# Fitting an antibody to an acidic face of a phycobilisome protein

Glutamates make an awkward surface to bind. They are comfortable in water, and a partner that covers them has to make up for the water it displaces. The site studied here, on a phycobilisome protein from Bacillaceae, mixed glutamates with nonpolar side chains across helices and an adjoining loop. The binder was an antibody Fv, mutated in rounds, with each variant compared against the best design so far, called the reference. All structures and binding outcomes here were computed, not measured.

The target sequence: MNLLEKEKIVEKLFVRFYEEYPDLERFGENGKKRTKEDINYHFQYMETAYSLLNKKVFHDYIIWLSEVLETRGVGRQLLYINLEWIAQELQVLDETEEIGFFLEILAEGMELIKSSNQGE

The starting antibody: VH: EVQLQQSGAELVKPGASVKLSCTASGFSFPSAQIHWVKQRPEKGLEWIGRIYSFFRIAKYDPKFQDKATITADTSSNTAYLQLSSLTSEDTAVYYCAGAKGMVFAYWGQGTTLTVSS VL: DIQMTQSPASLSASVGETVTITCRASGNIDNKLAWYQQKQGKSPQLLVYNANNLFDGVPSRFSGSGSGTQYSLKINSLQPEDFGSYYCQHTLSLPPTFGGGTKLEIK

Computed backbone of the complex, before any changes:
């Protein structure tokens, strides 16, 4: 994926998170740093899953992060929303094989988050 | 055993609309990409568009943008192709296909649409 | 958009012969190419993906090759059931366009 396009999406979603979820300000500047880092990790894991042709790389990451966020009281719903917003941004780009792969594993990741909510 | 079962043949008049269906079994429909392909005898295979079932966001070849509407219903594992303002140029066989990436690994049996006065 | 040019448009061959169908892309597609077989009155079926990978259940007499903009489908020892039409398709990006097809007739 083009690095400049990825950086634009990360920044756009970071801004959007704080606009739509202002209570995140309660975590201070360290919370802002983590929010941007997490969006970058989502992309990094998707890119790694694509380069290895191994969806489990992203699936295991999402399962793990979903549990971490729930345990910390942040809630796995914010991860679900983050994946949904990434998918929205990717769908306006020219679709390549990589972008199509990302959209598939994003949908699968969101389903995994839903299943965790039901079977906890 | 992945299966894509399409709706039956349609005979319709010019100017009408029609909605074709494609029901999936044997795979995870919410994470699936469903593509639609038009085939006329002299024109070969033409890609119409695709939908991600989970996101319900469709993309189209520009020449079908004003003709076709693709939707999905994850509760019934069904994708739909709606064609509007039908003309004789819309007479064709329409296929749905399940994709792995952009590779059409699974095909429905096709639905014959005849647009006739 | 990437255009796919397929040749020949039609081909006649005898059982037991080896045939080759070619497909040219208007730009580099980096081996993102699929081949489909369509028998009369049936839906297309995937034969080859990523230029040279056989799909499950496809006989080994089929093989794909090529790189960049030039690709081929080869059918060794042609059988009566191989009669039909063959299509290439690039799988690099949307729209995933098809070649014009090759009608293979058995003599």
């Amino acid at each position: 994926m083009n690095l400049l396009e990825k950086e634009k999406i990360v920044e756009k979603l970071f801004v959007r998170f704080y606009e739509e979820y202002p209570d995140l300000e309660r975590f201070g500047e360290n919370g802002k740093k983590r929010t941007k880092e997490d969006i970058n990790y989502h992309f990094q894991y998707m890119e790694t899953a694509y380069s290895l042709l191994n969806k489990k790389v992203f699936h295991d990451y999402i399962i793990w992060l979903s549990e971490v966020l729930e345990t910390r009281g942040v809630g796995r719903q914010l991860l679900y929303i983050n994946l949904e917003w990434i998918a929205q941004e990717l769908q306006v780009l020219d679709e390549t094989e990589e972008i199509g792969f990302f959209l598939e594993i994003l949908a699968e990741g969101m389903e995994l988050i839903k299943s965790s909510n039901q079977g906890e | 055993e992945v299966q894509l079962q399409q709706s039956g043949a349609e005979l319709v008049k010019p100017g009408a609309s029609v909605k074709l269906s494609c029901t999936a079994s044997g795979f995870s429909f919410p994470s699936a990409q469903i593509h639609w392909v038009k085939q006329r005898p002299e024109k070969g295979l033409e890609w119409i568009g695709r939908i991600y079932s989970f996101f319900r966001i469709a993309k189209y070849d520009p020449k079908f943008q004003d003709k076709a509407t693709i939707t999905a219903d994850t509760s019934s594992n069904t994708a739909y192709l709606q064609l509007s303002s039908l003309t004789s140029e819309d007479t064709a066989v329409y296929y749905c296909a399940g994709a792995k990436g952009m590779v059409f690994a699974y095909w429905g049996q096709g639905t014959t649409l005849t647009v006739s006065s | 958009d990437i255009q796919m040019t397929q040749s020949p448009a039609s081909l006649s061959a005898s059982v037991g012969e080896t045939v080759t169908i070619t497909c040219r892309a208007s730009g580099n597609i980096d081996n993102k190419l699929a081949w489909y077989q369509q028998k009369q009155g049936k839906s297309p079926q995937l034969l080859v993906y990523n230029a040279n990978n056989l799909f499950d259940g496809v006989p080994s007499r089929f093989s794909g090759s090529g790189s960049g903009t030039q690709y081929s489908l080869k059918i060794n020892s042609l059988q009566p059931e191989d009669f039909g039409s063959y299509y290439c398709q690039h799988t690099l990006s949307l729209p995933p366009t098809f070649g014009g097809g090759t009608k293979l007739e058995i003599k």

Antibody residues carry HC or LC for the heavy or light chain, and residues without a prefix belong to the target. Numbering runs sequentially along each chain and follows no antibody scheme.

## CDR-H1 and CDR-H2 along the helices

Round 1 made HC F55->Y in CDR-H2, where the phenylalanine lay against A87, L103, L106, A107 and M110. Versus the starting design, the variant was predicted to bind far better, and it became the reference. The tyrosine kept most of that nonpolar contact, traded L106 for Q91, and hydrogen-bonded to the backbone of L103 and A107. Those bonds probably anchored a ring that already suited the patch.

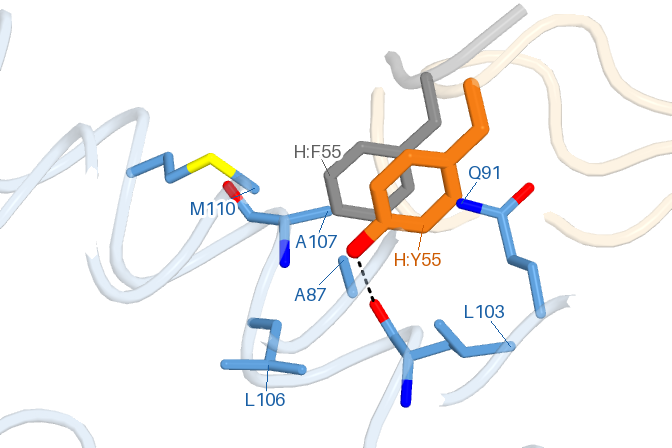
HC F55->Y beside A87, Q91, L103, L106, A107 and M110, with the old side chain in gray, the new one in orange and target residues in blue. In every panel, a dashed line is a polar contact in that particular model; the text goes by what most predictions agree on, which may be fewer bonds.

Round 2 tried HC Q33->S in CDR-H1, replacing a glutamine that hydrogen-bonded to E104. The mutation strengthened the predicted interaction and was carried forward. The serine made no lasting contact with the target, while HC I57 regained a contact with Q91 lost in round 1. A smaller residue may have let the loops settle, though the contacts gave no clear explanation.

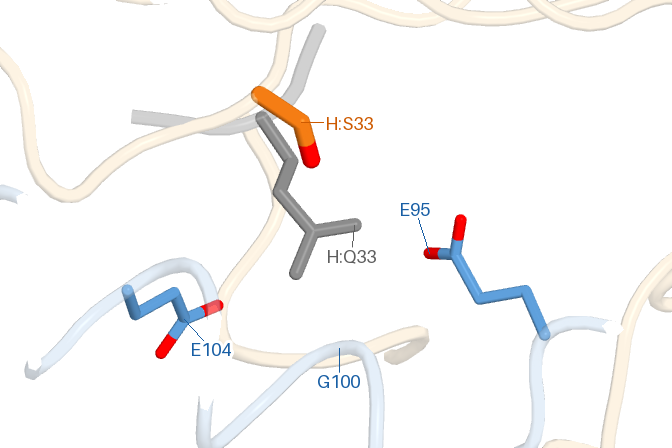
HC Q33->S near E95, G100 and E104.

Round 3 brought HC S31->D to a serine that touched E108 and hydrogen-bonded to it. Relative to the reference, this weakened the modelled association. The aspartate still touched E108, but the hydrogen bond was gone and two negative charges now sat together, which likely explained the loss.

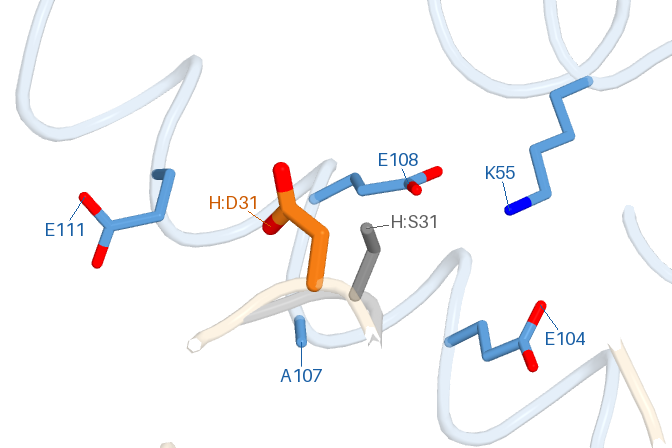
HC S31->D with K55, E104, A107, E108 and E111.

Round 4 tested HC Y55->F, removing the hydroxyl from the ring that contacted the nonpolar patch and bonded to its backbone. The variant looked like a worse binder in the prediction, so the tyrosine stayed. Phenylalanine lost the hydrogen bonds to L103 and A107 and the contact with M110, supporting the idea that the hydroxyl helped seat the ring.

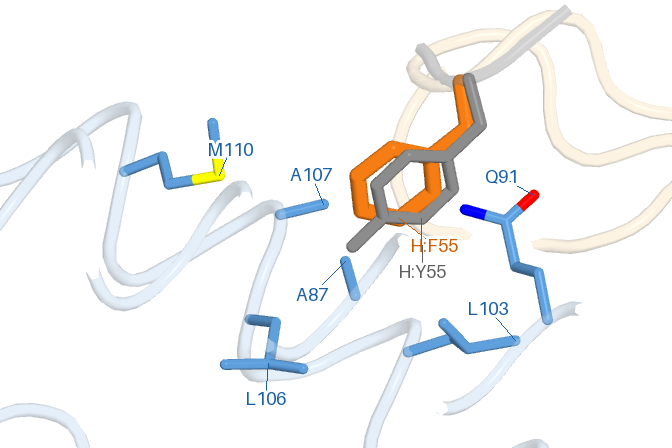
HC Y55->F among A87, Q91, L103, L106, A107 and M110.

Round 5 introduced HC P30->R, where the proline only grazed E108 and E111. It was predicted to bind about as well as the reference and was not kept. The arginine did form a salt bridge with E111. At the edge of an interface, such a pair may only just repay the cost of shedding water and ordering a long side chain.

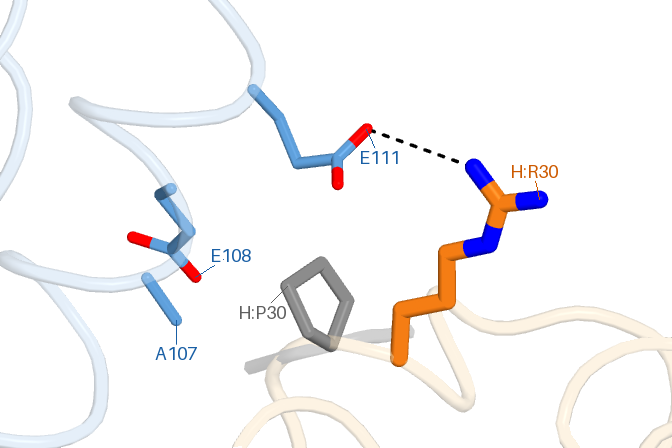
HC P30->R near A107, E108 and E111.

Round 6 made HC F54->T, replacing a CDR-H2 ring that rested on A107, M110 and E111. This greatly weakened the computed interaction. Threonine still reached A107 and M110 but not E111, and its short, partly polar side chain presumably covered much less of the helix.

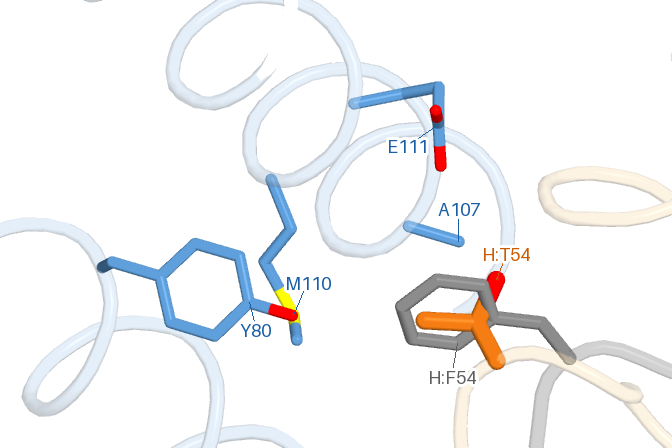
HC F54->T with Y80, A107, M110 and E111.

Round 7 tried HC Y55->L, again replacing the tyrosine that lay across A87, Q91, L103, A107 and M110. The predicted association was far weaker than the reference's. The complex could not be modelled reliably, so there were no new contacts to interpret. Leucine lacks both the ring and the hydroxyl, and greasiness alone apparently was not enough.

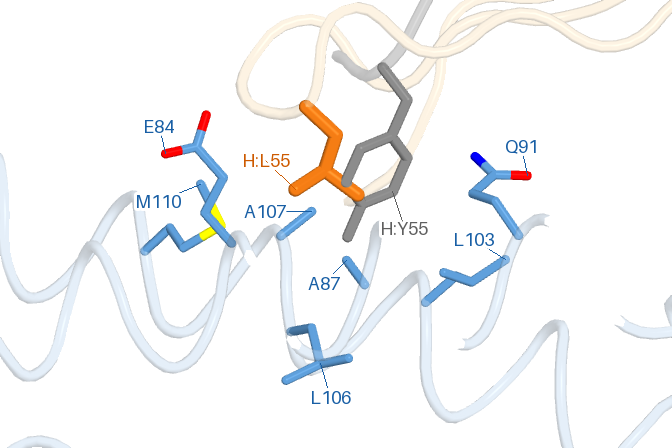
HC Y55->L with E84, A87, Q91, L103, L106, A107 and M110.

Round 8 put HC P30->L at the proline that brushed E108 and E111. In the model, the variant looked neither better nor worse, and the proline stayed. Leucine only skimmed E111. Together with the arginine result, this suggested that the position contributed little.

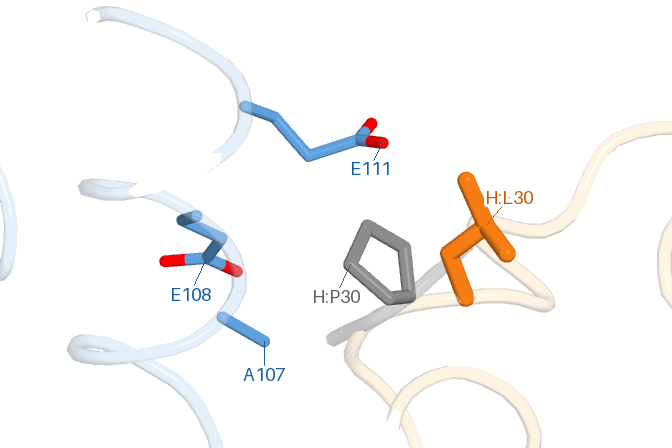
HC P30->L near A107, E108 and E111.

Round 9 tested HC F54->M, exchanging the ring over A107, M110 and E111 for a flexible chain. It was predicted to bind worse than the reference. Methionine touched the same residues, and HC S28 and HC S31 even gained hydrogen bonds to E111. The contacts alone did not explain the drop, but a rigid, flat ring may have fitted the surface more closely.

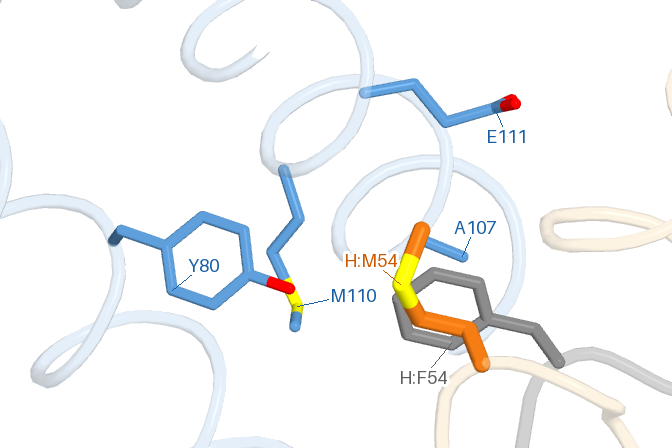
HC F54->M with Y80, A107, M110 and E111.

Round 10 made HC F54->L at the same ring. This weakened the modelled interaction, and phenylalanine was retained. Leucine reached A107 and M110 but missed E111, and HC K59 lost a salt bridge with E95. The series suggested a preference for an aromatic face, with the larger nonpolar substitutes costing less than threonine.

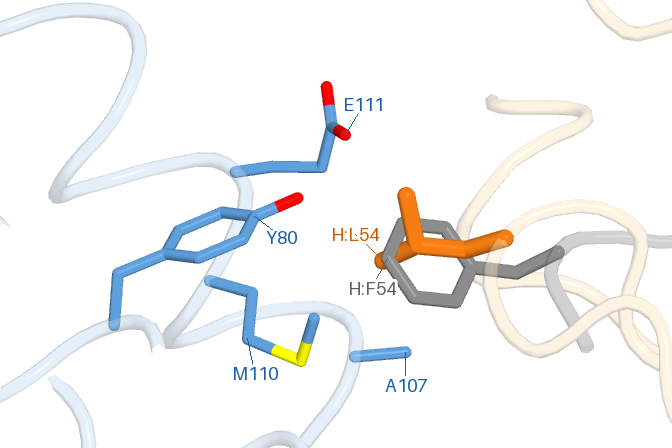
HC F54->L with Y80, A107, M110 and E111.

## CDR-H3 and neighboring loops

Round 11 combined HC S31->P + HC G101->V + HC M102->H. The serine had hydrogen-bonded to E108. In CDR-H3, the glycine had bonded to E104 through its backbone, and the methionine had lain against E95 and T96. Relative to the reference, the combination weakened the predicted association and was set aside.

Valine kept the backbone bond and added contact with E97, G100, F101 and E104, while histidine hydrogen-bonded to E95. Proline, however, made no stable target contact, HC F29 came up against E108, E111 and L112, and the salt bridge from HC K59 to E95 disappeared. A disturbed CDR-H1 was a plausible cause, though no mutation was tested alone.

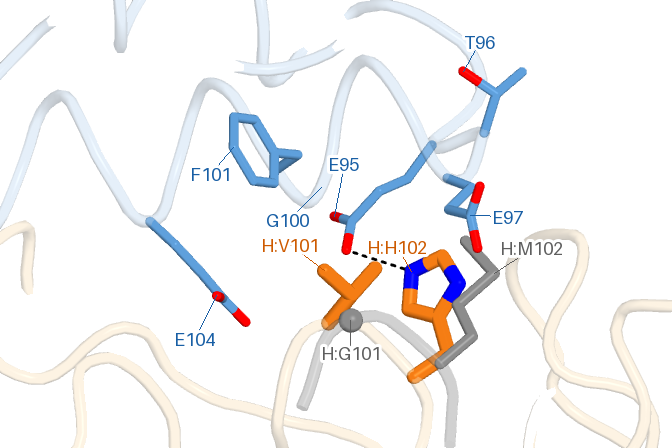
HC G101->V + HC M102->H with E95, T96, E97, G100, F101 and E104.

Round 12 combined HC G101->V + HC M102->H + LC S93->K. The HC residues again started from their contacts with E104, E95 and T96, and the CDR-L3 serine lay at the fringe of E95, T96 and E97. This variant looked like a better binder in the prediction and became the reference, with all three mutations.

Valine nestled against E97, G100 and F101, keeping the backbone bond to E104. Histidine hydrogen-bonded to E95 and touched T96. Lysine only grazed E95 and T96, though its charge may have suited the acidic loop. Since this round differed from round 11 at both HC 31 and LC 93, no single mutation could take the credit.

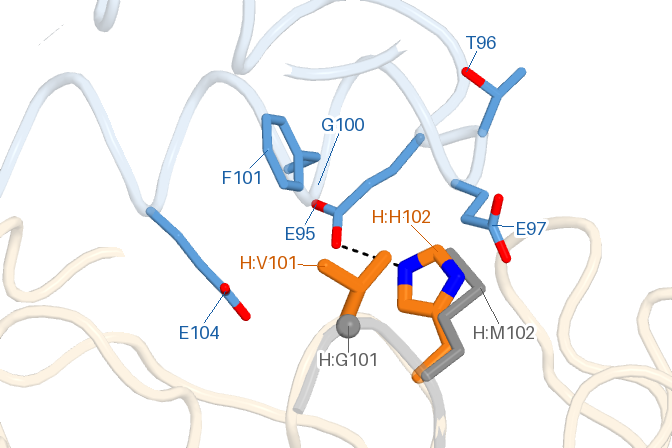
HC G101->V + HC M102->H beside E95, T96, E97, G100, F101 and E104.

Round 13 tried HC A32->S at a CDR-H1 alanine with no regular target contact. It was predicted to bind about equally well and was not adopted. The serine also stayed clear of the target, so its hydroxyl presumably had nothing to offer the interface.

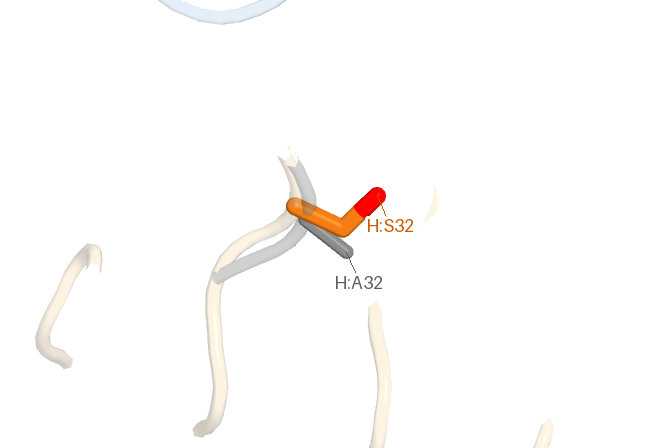
HC A32->S, with no target residue close enough to show.

## The light chain at E95 and E97

Round 14 made LC L94->W in CDR-L3, where the leucine leaned on E95 and shared a backbone-to-backbone hydrogen bond with it. The mutation sharply weakened the computed interaction. Tryptophan preserved both contacts, but the heavy chain's contacts shifted. HC Y52 gained a bond to E95 and lost its bond to the G100 backbone, HC V101 lost touch with G100, and HC K59 lost its salt bridge with E95. The bulky ring probably crowded its neighbors.

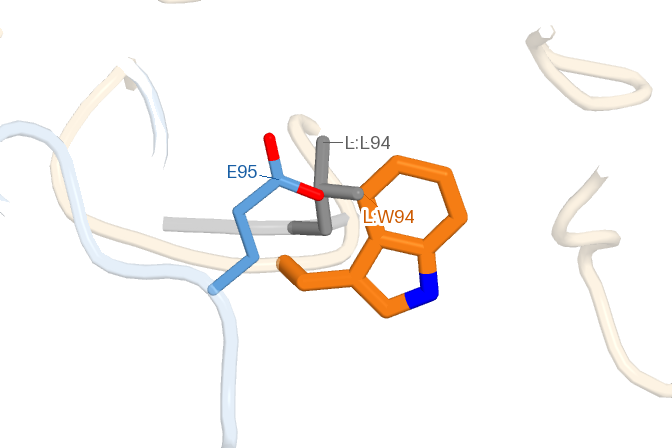
LC L94->W next to E95.

Round 15 tested LC K32->D in CDR-L1, replacing a lysine that lay along E97 and formed a salt bridge with it. Relative to the reference, this weakened the predicted association. Aspartate put a negative charge beside E97, likely turning attraction into repulsion.

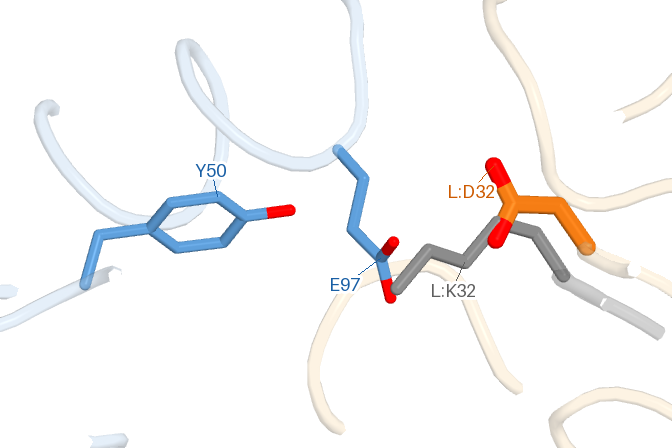
LC K32->D with Y50 and E97.

Round 16 put LC K32->H in place of that same salt-bridging lysine. The variant looked about level with the reference in the model, and lysine stayed. Histidine touched E97 and hydrogen-bonded to it, suggesting that a polar partner could stand in for the salt bridge.

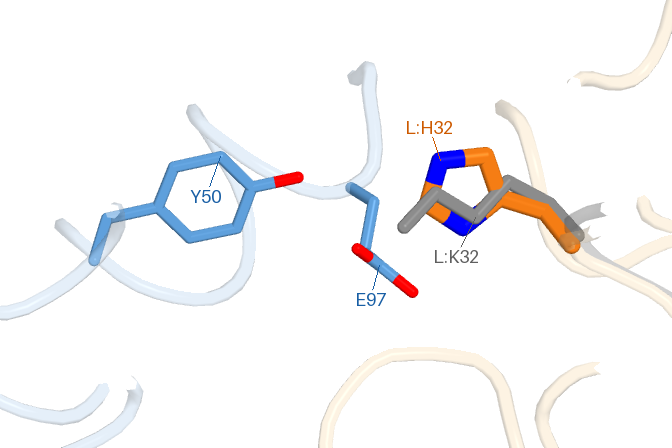
LC K32->H with Y50 and E97.

Round 17 made LC L92->H, at a CDR-L3 residue whose backbone hydrogen-bonded to that of E97. It was predicted to bind about as well as the reference and was not kept. The bond survived, as might be expected for a contact that did not use the side chain.

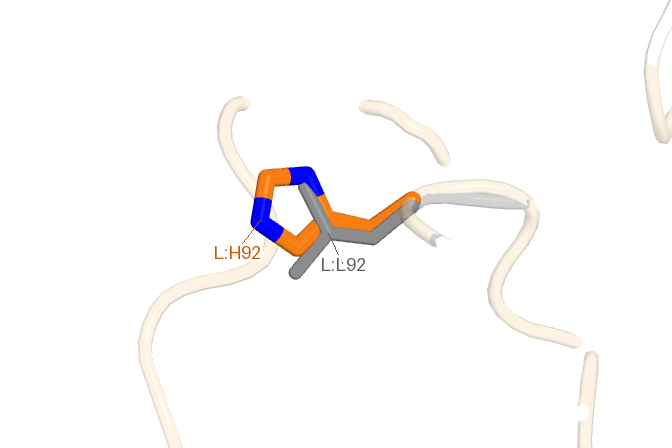
LC L92->H, with no target residue near enough to draw.

## The assembled interface

The best design overall was the reference from round 12, carrying HC Q33->S + HC F55->Y + HC G101->V + HC M102->H + LC S93->K. It was predicted to bind far better than the start, with a confidently modelled interface.

Its sequence: VH: EVQLQQSGAELVKPGASVKLSCTASGFSFPSASIHWVKQRPEKGLEWIGRIYSFYRIAKYDPKFQDKATITADTSSNTAYLQLSSLTSEDTAVYYCAGAKVHVFAYWGQGTTLTVSS VL: DIQMTQSPASLSASVGETVTITCRASGNIDNKLAWYQQKQGKSPQLLVYNANNLFDGVPSRFSGSGSGTQYSLKINSLQPEDFGSYYCQHTLKLPPTFGGGTKLEIK

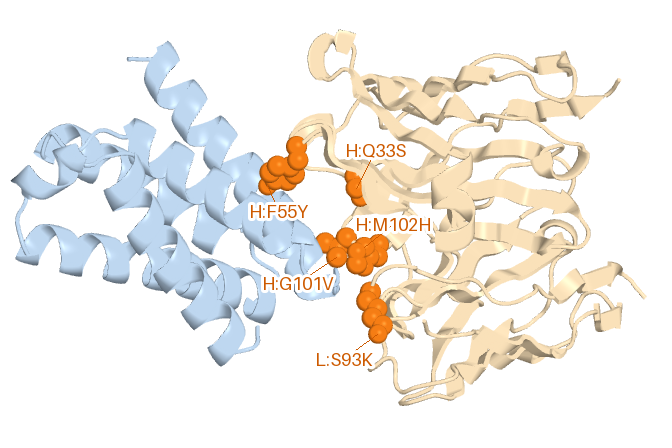
The whole final complex, with the target in pale blue, the antibody in pale orange and the side chains that differ from the start as orange spheres.

On the helices, the predictions favored aromatic rings: phenylalanine at HC 54 over A107, M110 and E111, and tyrosine at HC 55, which could also bond to the backbone of L103 and A107. Small serines were favored at HC 31, as a partner for E108, and at HC 33, despite the lost bond to E104.

Around E95 and E97, the favored design supplied positive or hydrogen-bonding side chains through HC R50, HC K59, HC H102 and LC K32, where histidine served about as well. HC V101 added nonpolar contact, although it, HC H102 and LC K93 were supported only as a set. LC 92 and LC 94 held the target loop through their backbones, while HC 30, HC 32 and LC 92 tolerated the side chains tried.

The predictions argued against aspartate facing E108 or E97, against giving up either ring at HC 54 or HC 55, and against the bulk of tryptophan at LC 94.